# Fitting a helical minibinder to 8-oxo-dGTP diphosphatase

This site on 8-oxo-dGTP diphosphatase from Actinomycetota asks a binder to handle greasy, polar and charged surfaces together. The target's strands present Leu35, Trp48, Thr121 and Ala123. Its loops mix the nonpolar Leu129, Pro130 and Val131 with the charged Arg40, Arg44 and Asp127, and with backbone groups able to form hydrogen bonds. The problem is to cover the nonpolar surface without stranding the polar groups beside it.

Target sequence: MSLPDVNDLTRQDIADGIQQQVVGAVIDHNGQILLLQRPRNDFRGGTWELPSGKTEPGEDLTTALHREVLEETGLTIKAITGYLGAFDYTSGSGKRTRQHAWSVTVTHDNEVRLSEHDAHTWAIPTDTLPVSVATVITQHTHRTNT

Starting binder, 78 residues: MSALERIRRLAEKYLSGEGMPSSKARNEIINEIQREIRALRKSEREDARRMFKRLAEQARDAEDQIILHNLAFSIAIL

Every structure here is computed, and every verdict on binding comes from a prediction of the interface rather than a measurement. Each step modifies the best design so far and is judged against it.

## Helix 4 and the surface around the target's Trp48

Step 1. What does lysine in place of Glu63, on the binder's helix 4, do?

Prediction: This replacement is predicted to weaken binding and is set aside. Glu63 rests against the target's Arg44 and forms a salt bridge with it, while the lysine variant has no reliable docked arrangement. Turning an attractive charge pair into a repulsive one is the likely cause.

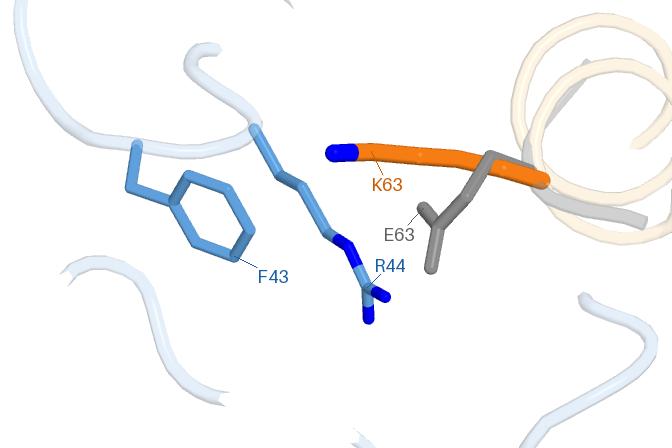
Lysine in place of Glu63, overlaid on the earlier pose near the target's Phe43 and Arg44, with the old side chain gray, the new one orange and target residues blue. In every panel, a dashed line is a polar contact in that particular model; the text goes by what most predictions agree on, which may be fewer bonds.

Step 2. How does the binder fare with leucine in place of Ser74, farther along that helix?

Prediction: Modelled binding weakens, so serine stays. Ser74 makes a hydrogen bond to the target's Trp48; with leucine, the binder cannot be placed with confidence. Leucine is bulkier and has no hydroxyl to offer the indole NH, and either difference could matter.

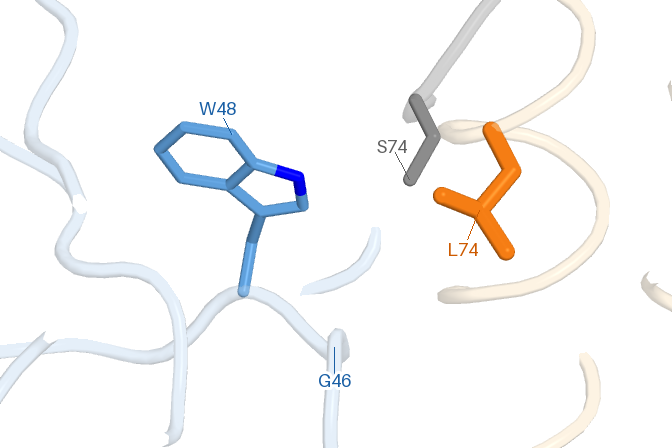
Leucine in place of Ser74, with the target's Gly46 and Trp48.

Step 3. What follows from serine in place of His69, also on helix 4?

Prediction: It is predicted to strengthen binding greatly, and this becomes the best design so far. Histidine lies against the target's Val131. Serine keeps that contact, adds Pro130 and hydrogen bonds to the Val131 backbone. Elsewhere, the binder's Arg49 gains a hydrogen bond to the target's Thr128, Lys53 settles against the target's Asp127, and Ile66 against its Arg44. A small polar side chain may let the whole helix sit more snugly.

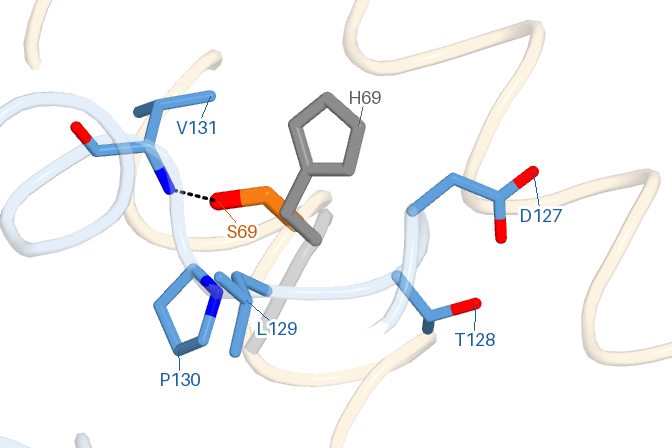
Serine in place of His69, beside the target's loop from Asp127 to Val131.

Step 4. What about threonine in place of the binder's Ser74?

Prediction: Binding is predicted to strengthen, and threonine is carried forward alongside Ser69. Both side chains hydrogen bond to the target's Trp48, so the contacts do not explain the gain. Unlike leucine, threonine retains the hydroxyl, and its extra methyl may help orient it.

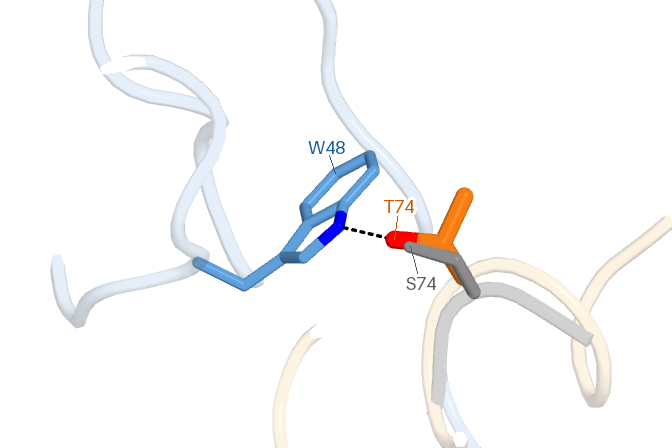
Threonine in place of Ser74, with the target's Trp48.

Step 5. What is the effect of glutamine in place of Asn70, midway along the binder's helix 4?

Prediction: The longer amide is predicted to weaken binding sharply and is dropped. Like asparagine, it touches the target's Thr47 and Pro130 and hydrogen bonds to the Trp48 backbone, and it even adds packing against Trp48. However, the binder's Glu63, Ile66 and Phe73 lose their packing against the target's Arg44, Ser132 and Thr128, respectively. The extra methylene seems to preserve the local bond at the expense of the fit along the helix.

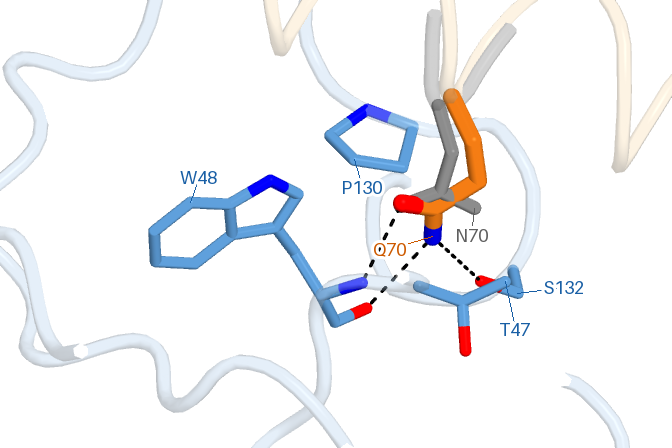
Glutamine in place of Asn70, among the target's Thr47, Trp48, Pro130 and Ser132.

## The middle and edges of the interface

Step 6. How does leucine in place of Gln34, on the binder's helix 2, compare?

Prediction: Weaker binding is predicted, and glutamine remains. In the best design so far, Gln34 only grazes the target's Gln37, Gly45 and Gly46, and leucine brushes Gly46 alone. Such light contacts explain little, though an amide may suit this stretch of backbone better than a hydrocarbon does.

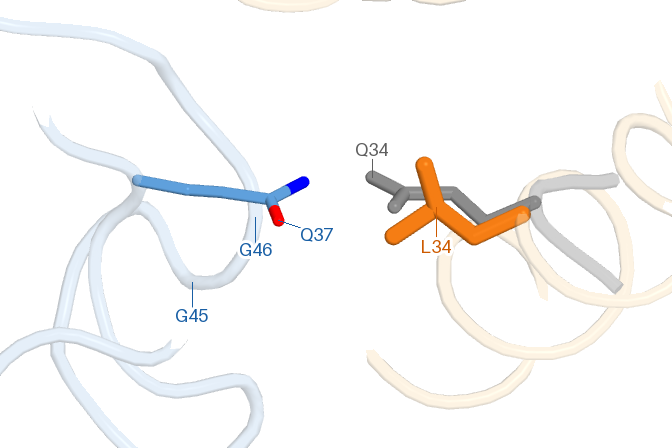
Leucine in place of Gln34, near the target's Gln37, Gly45 and Gly46.

Step 7. What happens with valine in place of Phe73, on the binder's helix 4?

Prediction: Valine is predicted to weaken binding greatly and is not kept. The phenyl ring nestles among the target's Leu35, Trp48, Thr121, Ala123, Thr128, Leu129 and Pro130. The valine variant yields no trustworthy complex, presumably because so short a side chain cannot fill this largely nonpolar pocket.

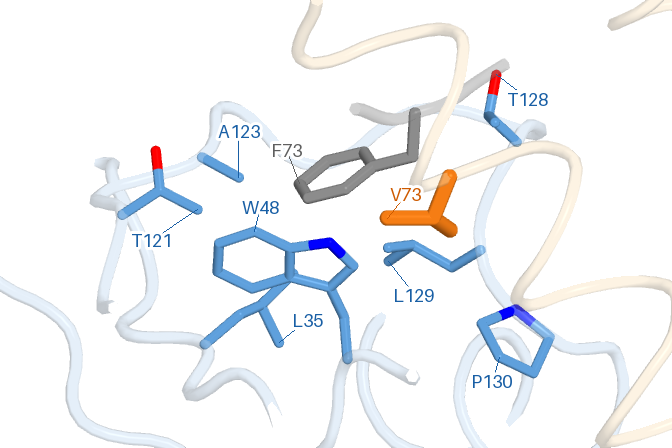
Valine in place of Phe73, with target residues including Leu35, Trp48, Leu129 and Pro130.

Step 8. What comes of pairing isoleucine in place of Arg49, on the binder's helix 3, with alanine in place of Ser69?

Prediction: Together they are predicted to weaken binding substantially, and both are discarded. Arg49 touches and hydrogen bonds to the target's Thr128, whereas isoleucine finds no lasting partner. Alanine still meets the target's Val131 but loses the backbone hydrogen bond and the Pro130 contact. The binder's Arg35 also ceases to lie near the target's Arg40. Each replacement removes a hydrogen bond, so this step cannot divide the blame.

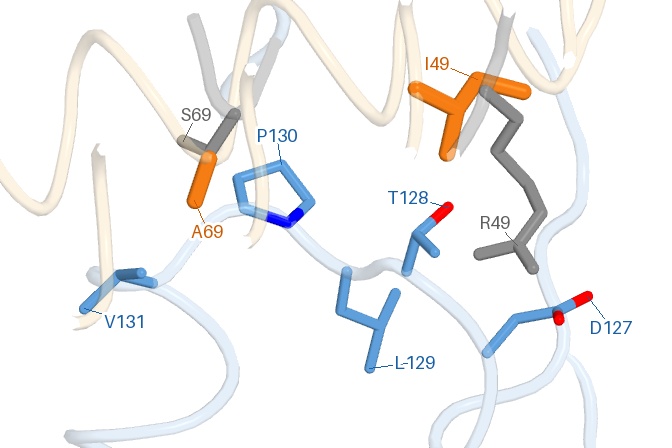
Alanine in place of Ser69 and isoleucine in place of Arg49, beside the target's loop from Asp127 to Val131.

Step 9. How does the binder respond to threonine in place of Gln34 together with glutamine in place of Asn70?

Prediction: Computed binding weakens greatly, and neither is adopted. The original residues graze the target near Gly45 and bond to its Trp48 backbone, respectively, but the variant's docking is too uncertain to read. Gln70 alone is costly in step 5 and could account for this result, leaving threonine's effect unknown.

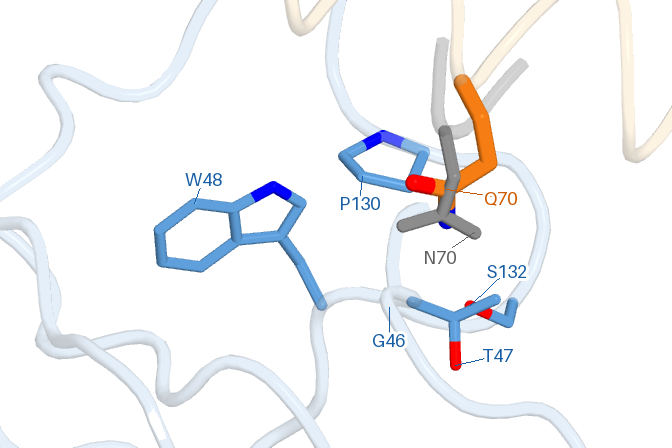
Glutamine in place of Asn70, with the target's Gly46, Thr47, Trp48, Pro130 and Ser132.

Step 10. What about alanine in place of Asn31, on the binder's helix 2, combined with methionine in place of Phe73?

Prediction: This pair is predicted to weaken binding severely and is rejected. Asn31 only skims the target's Arg40, while Phe73 fills the pocket beside its Trp48. With both replaced, no dependable arrangement emerges. Losing the ring is the more plausible cause, although this step does not separate the two.

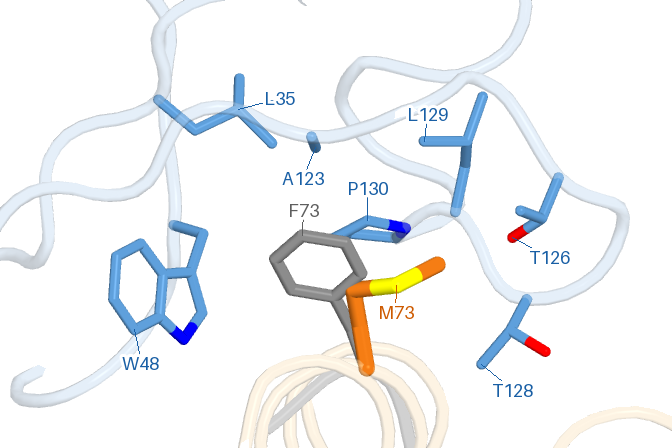
Methionine in place of Phe73, overlaid on the earlier pose near the target's Leu35, Trp48, Leu129 and Pro130.

Step 11. What does alanine in place of Leu78, the binder's last residue, do?

Prediction: It is predicted to weaken binding greatly, so leucine stays. Neither side chain has a persistent contact with the target, although the binder's Ile66 loses touch with the target's Ser132. The contacts do not account for so large an effect. Leucine may support the binder's own fold, but that is conjecture.

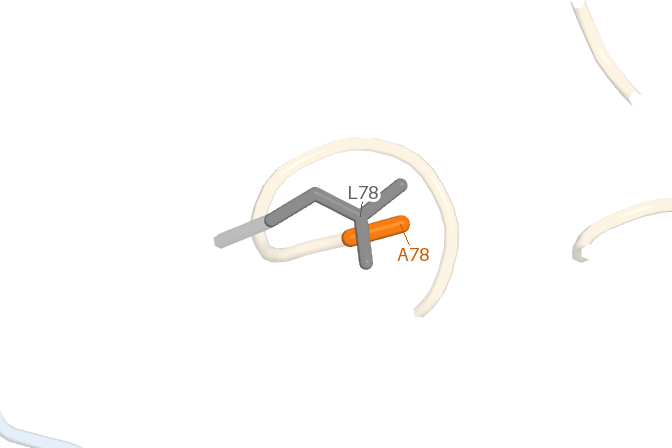
Alanine in place of Leu78, with no target residue close enough to be drawn.

Step 12. How does glutamine in place of the binder's Asn31 fare?

Prediction: Modelled binding weakens, and asparagine is retained. Where Asn31 skims the target's Arg40, glutamine lies against it and hydrogen bonds to the target's Gly45 backbone. The binder's Arg35 also leaves the vicinity of the like-charged Arg40. These changes all look favorable and leave the loss unexplained: added contacts do not guarantee a better design.

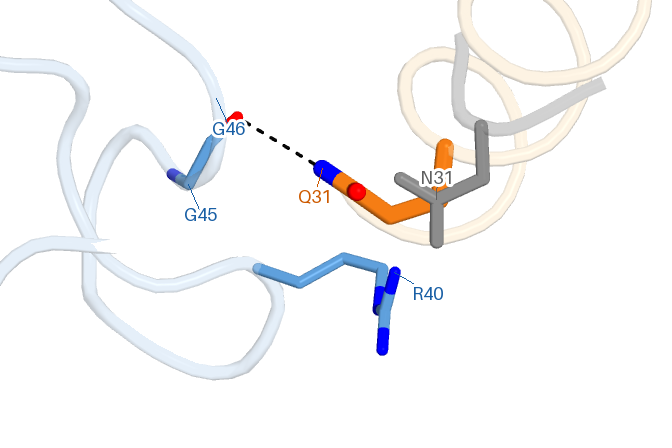
Glutamine in place of Asn31, with the target's Arg40, Gly45 and Gly46.

Step 13. What follows from valine in place of the binder's Arg49?

Prediction: Binding is predicted to stay about the same, and the best design so far keeps arginine. Valine gives up the hydrogen bond to the target's Thr128 and only brushes that residue. The binder's Phe73 also loses Thr128, and its Arg35 no longer sits near the target's Arg40. The Arg49 bond thus appears dispensable, which points toward Ala69 as the problem in step 8, though valine is an imperfect stand-in for isoleucine.

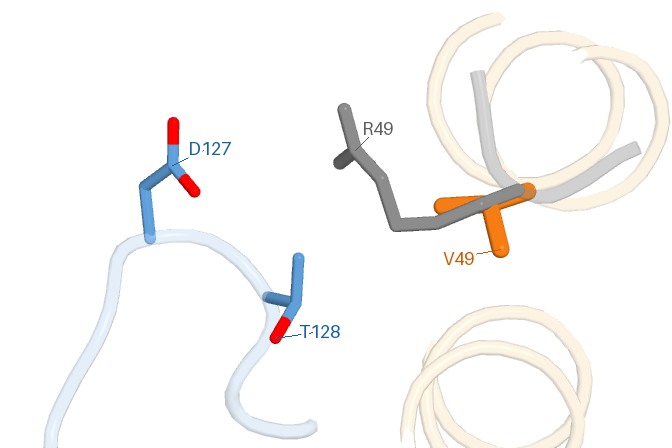
Valine in place of Arg49, beside the target's Asp127 and Thr128.

Step 14. What does methionine in place of the binder's Phe73 do by itself?

Prediction: Methionine is predicted to weaken binding greatly and is set aside. The ring's contacts around the target's Trp48 and Leu129 give way to a complex that cannot be modelled confidently. This replacement is enough to explain step 10. Since valine fares similarly, the pocket seems to need a broad, flat side chain as well as a nonpolar one.

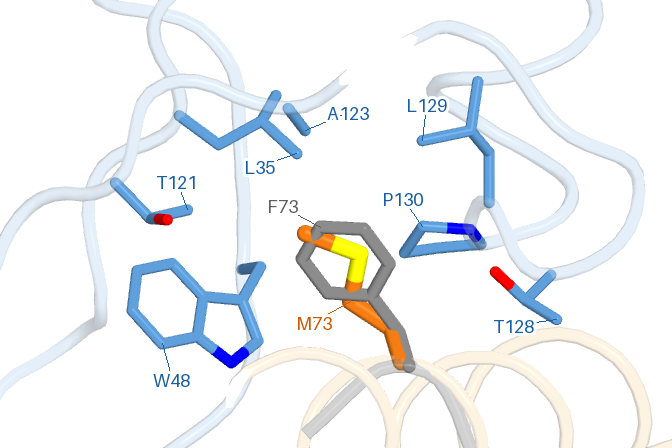
Methionine in place of Phe73, among target residues including Leu35, Trp48, Ala123 and Leu129.

## The target's loops and the residues facing them

Step 15. How does glutamate in place of the binder's Ser69 compare?

Prediction: It is predicted to weaken binding, so serine remains. Glutamate still touches the target's Val131 and bonds to its backbone, but loses Pro130. The binder's Arg49 parts from the target's Thr128 and its Arg35 from Arg40, while its Asn70 gains packing against the target's Trp48. Taken with histidine and alanine, this suggests that position 69 benefits from both small size and a hydrogen-bonding group.

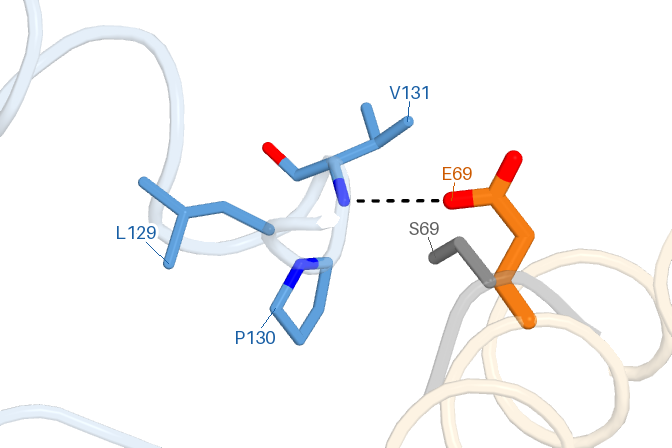
Glutamate in place of Ser69, with the target's Leu129, Pro130 and Val131.

Step 16. What is the effect of tryptophan in place of the binder's Glu63?

Prediction: Predicted binding weakens sharply, and glutamate stays. Tryptophan cannot reproduce the salt bridge to the target's Arg44, and the variant has no credible docked position. An indole can stack against arginine in principle, but both this replacement and lysine suggest that a negative charge suits the spot better.

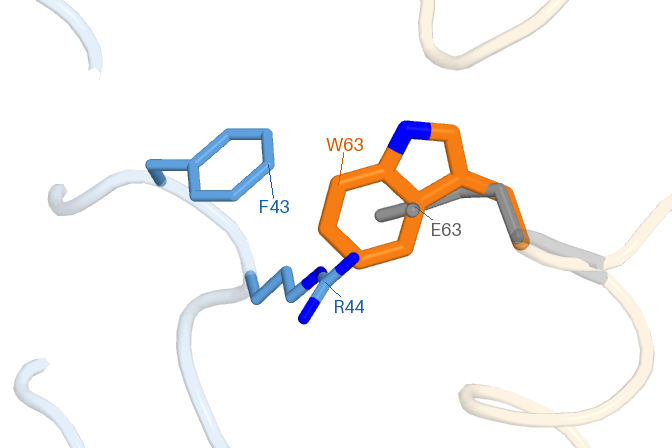
Tryptophan in place of Glu63, overlaid on the earlier pose near the target's Phe43 and Arg44.

Step 17. What comes of leucine in place of Ile66 with aspartate in place of Ala76, both on the binder's helix 4?

Prediction: The combination is predicted to weaken binding greatly and is dropped. Ile66 touches the target's Arg44, Val131 and Ser132, and leucine trades Val131 for Thr47. Ala76 rests against the target's Thr128; aspartate hydrogen bonds to it instead, while the binder's Arg49 loses its own bond there. Altered packing or a new negative charge near the loop carrying the target's Asp127 could be responsible, but neither is isolated.

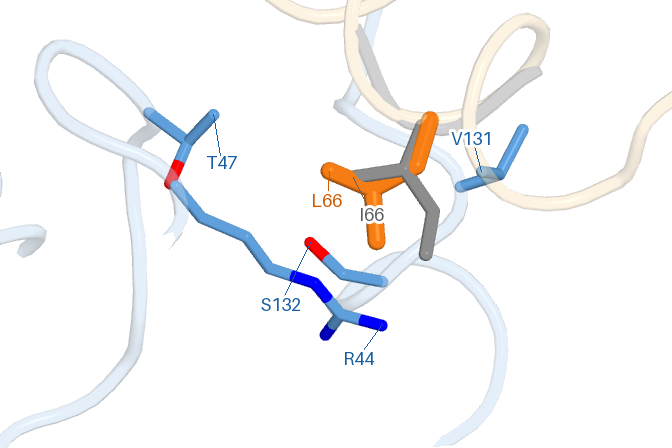
Leucine in place of Ile66, with the target's Arg44, Thr47, Val131 and Ser132.

Step 18. What about aspartate in place of Arg35, on the binder's helix 2, together with serine in place of Ala76?

Prediction: The pair is predicted to strengthen binding, and both join the best design so far. Arg35 sits close to the target's Arg40, positive beside positive, whereas aspartate forms a salt bridge with it. Serine rests against the target's Thr128 much as alanine does. The new charge pair is the most evident explanation, but neither replacement is tested alone.

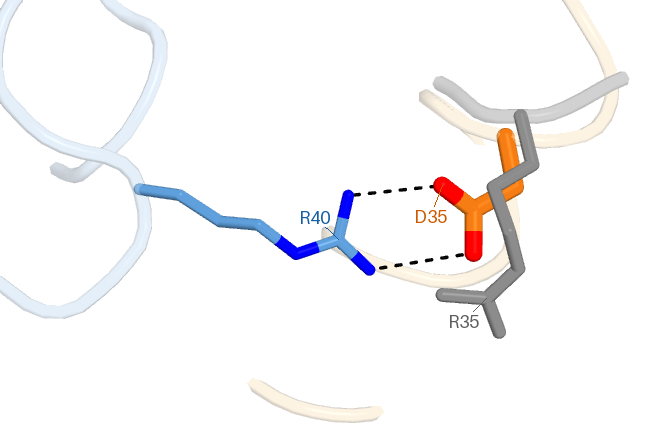
Aspartate in place of Arg35, with the target's Arg40.

Step 19. How does glutamine in place of Asn27, earlier on the binder's helix 2, fare?

Prediction: Computed binding is essentially unchanged, and the replacement is not carried forward. Asn27 has no consistent partner on the target. Glutamine reaches the target's Gly45 and hydrogen bonds to its backbone, and the binder's Gln34 gains a bond to the target's Gly46 backbone. Such exposed bonds may barely repay the cost of displacing water.

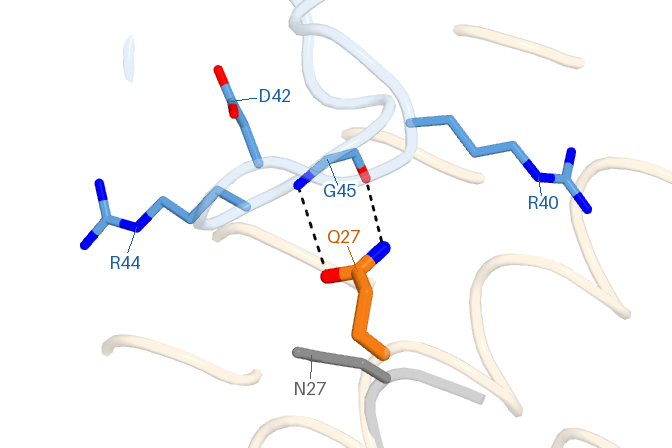
Glutamine in place of Asn27, near the target's Arg40, Asp42, Arg44 and Gly45.

## What this target wants from a binder

The best design overall comes from step 18 and differs from the start by Asp35, Ser69, Thr74 and Ser76. Its interface is modelled with confidence, and it is predicted to bind far more strongly than the starting design.

Final binder: MSALERIRRLAEKYLSGEGMPSSKARNEIINEIQDEIRALRKSEREDARRMFKRLAEQARDAEDQIILSNLAFTISIL

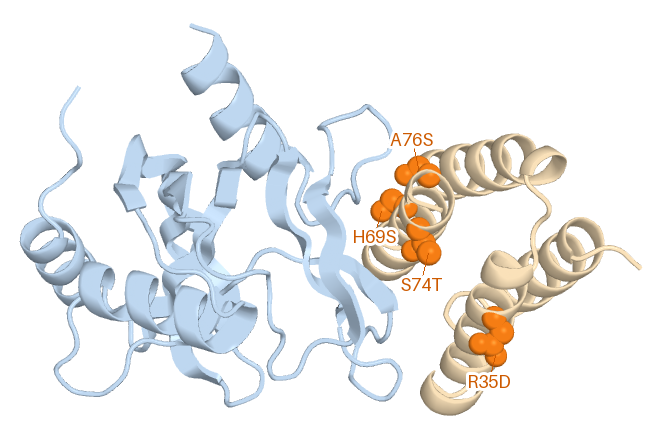
The whole final complex, with the target pale blue, the binder pale orange and the side chains that differ from the start as orange spheres.

The predictions favor an interface carried by the binder's helix 4. Position 73 wants a ring such as phenylalanine in the pocket lined by the target's Leu35, Trp48 and Leu129, with the binder's Ile66 and Ile77 packing on either side. Around it, compact polar side chains do best: serine at 69 for the target's Val131 backbone, asparagine at 70 for the Trp48 backbone, and threonine at 74 for the Trp48 side chain.

Toward the edges, the predictions favor acids facing the target's arginines: Glu63 opposite Arg44 and, on evidence shared with Ser76, Asp35 opposite Arg40. They also favor keeping the binder's Asn31, Gln34 and Leu78, for less clear reasons, while positions 27 and 49 tolerate the single replacements tried.

They argue against valine or methionine at 73, longer side chains at 69, 70 or 74, and giving up the acid at 63. Extra hydrogen bonds to the target's Gly45 backbone bring no predicted gain, so a new contact is worth judging by the fit of the whole interface.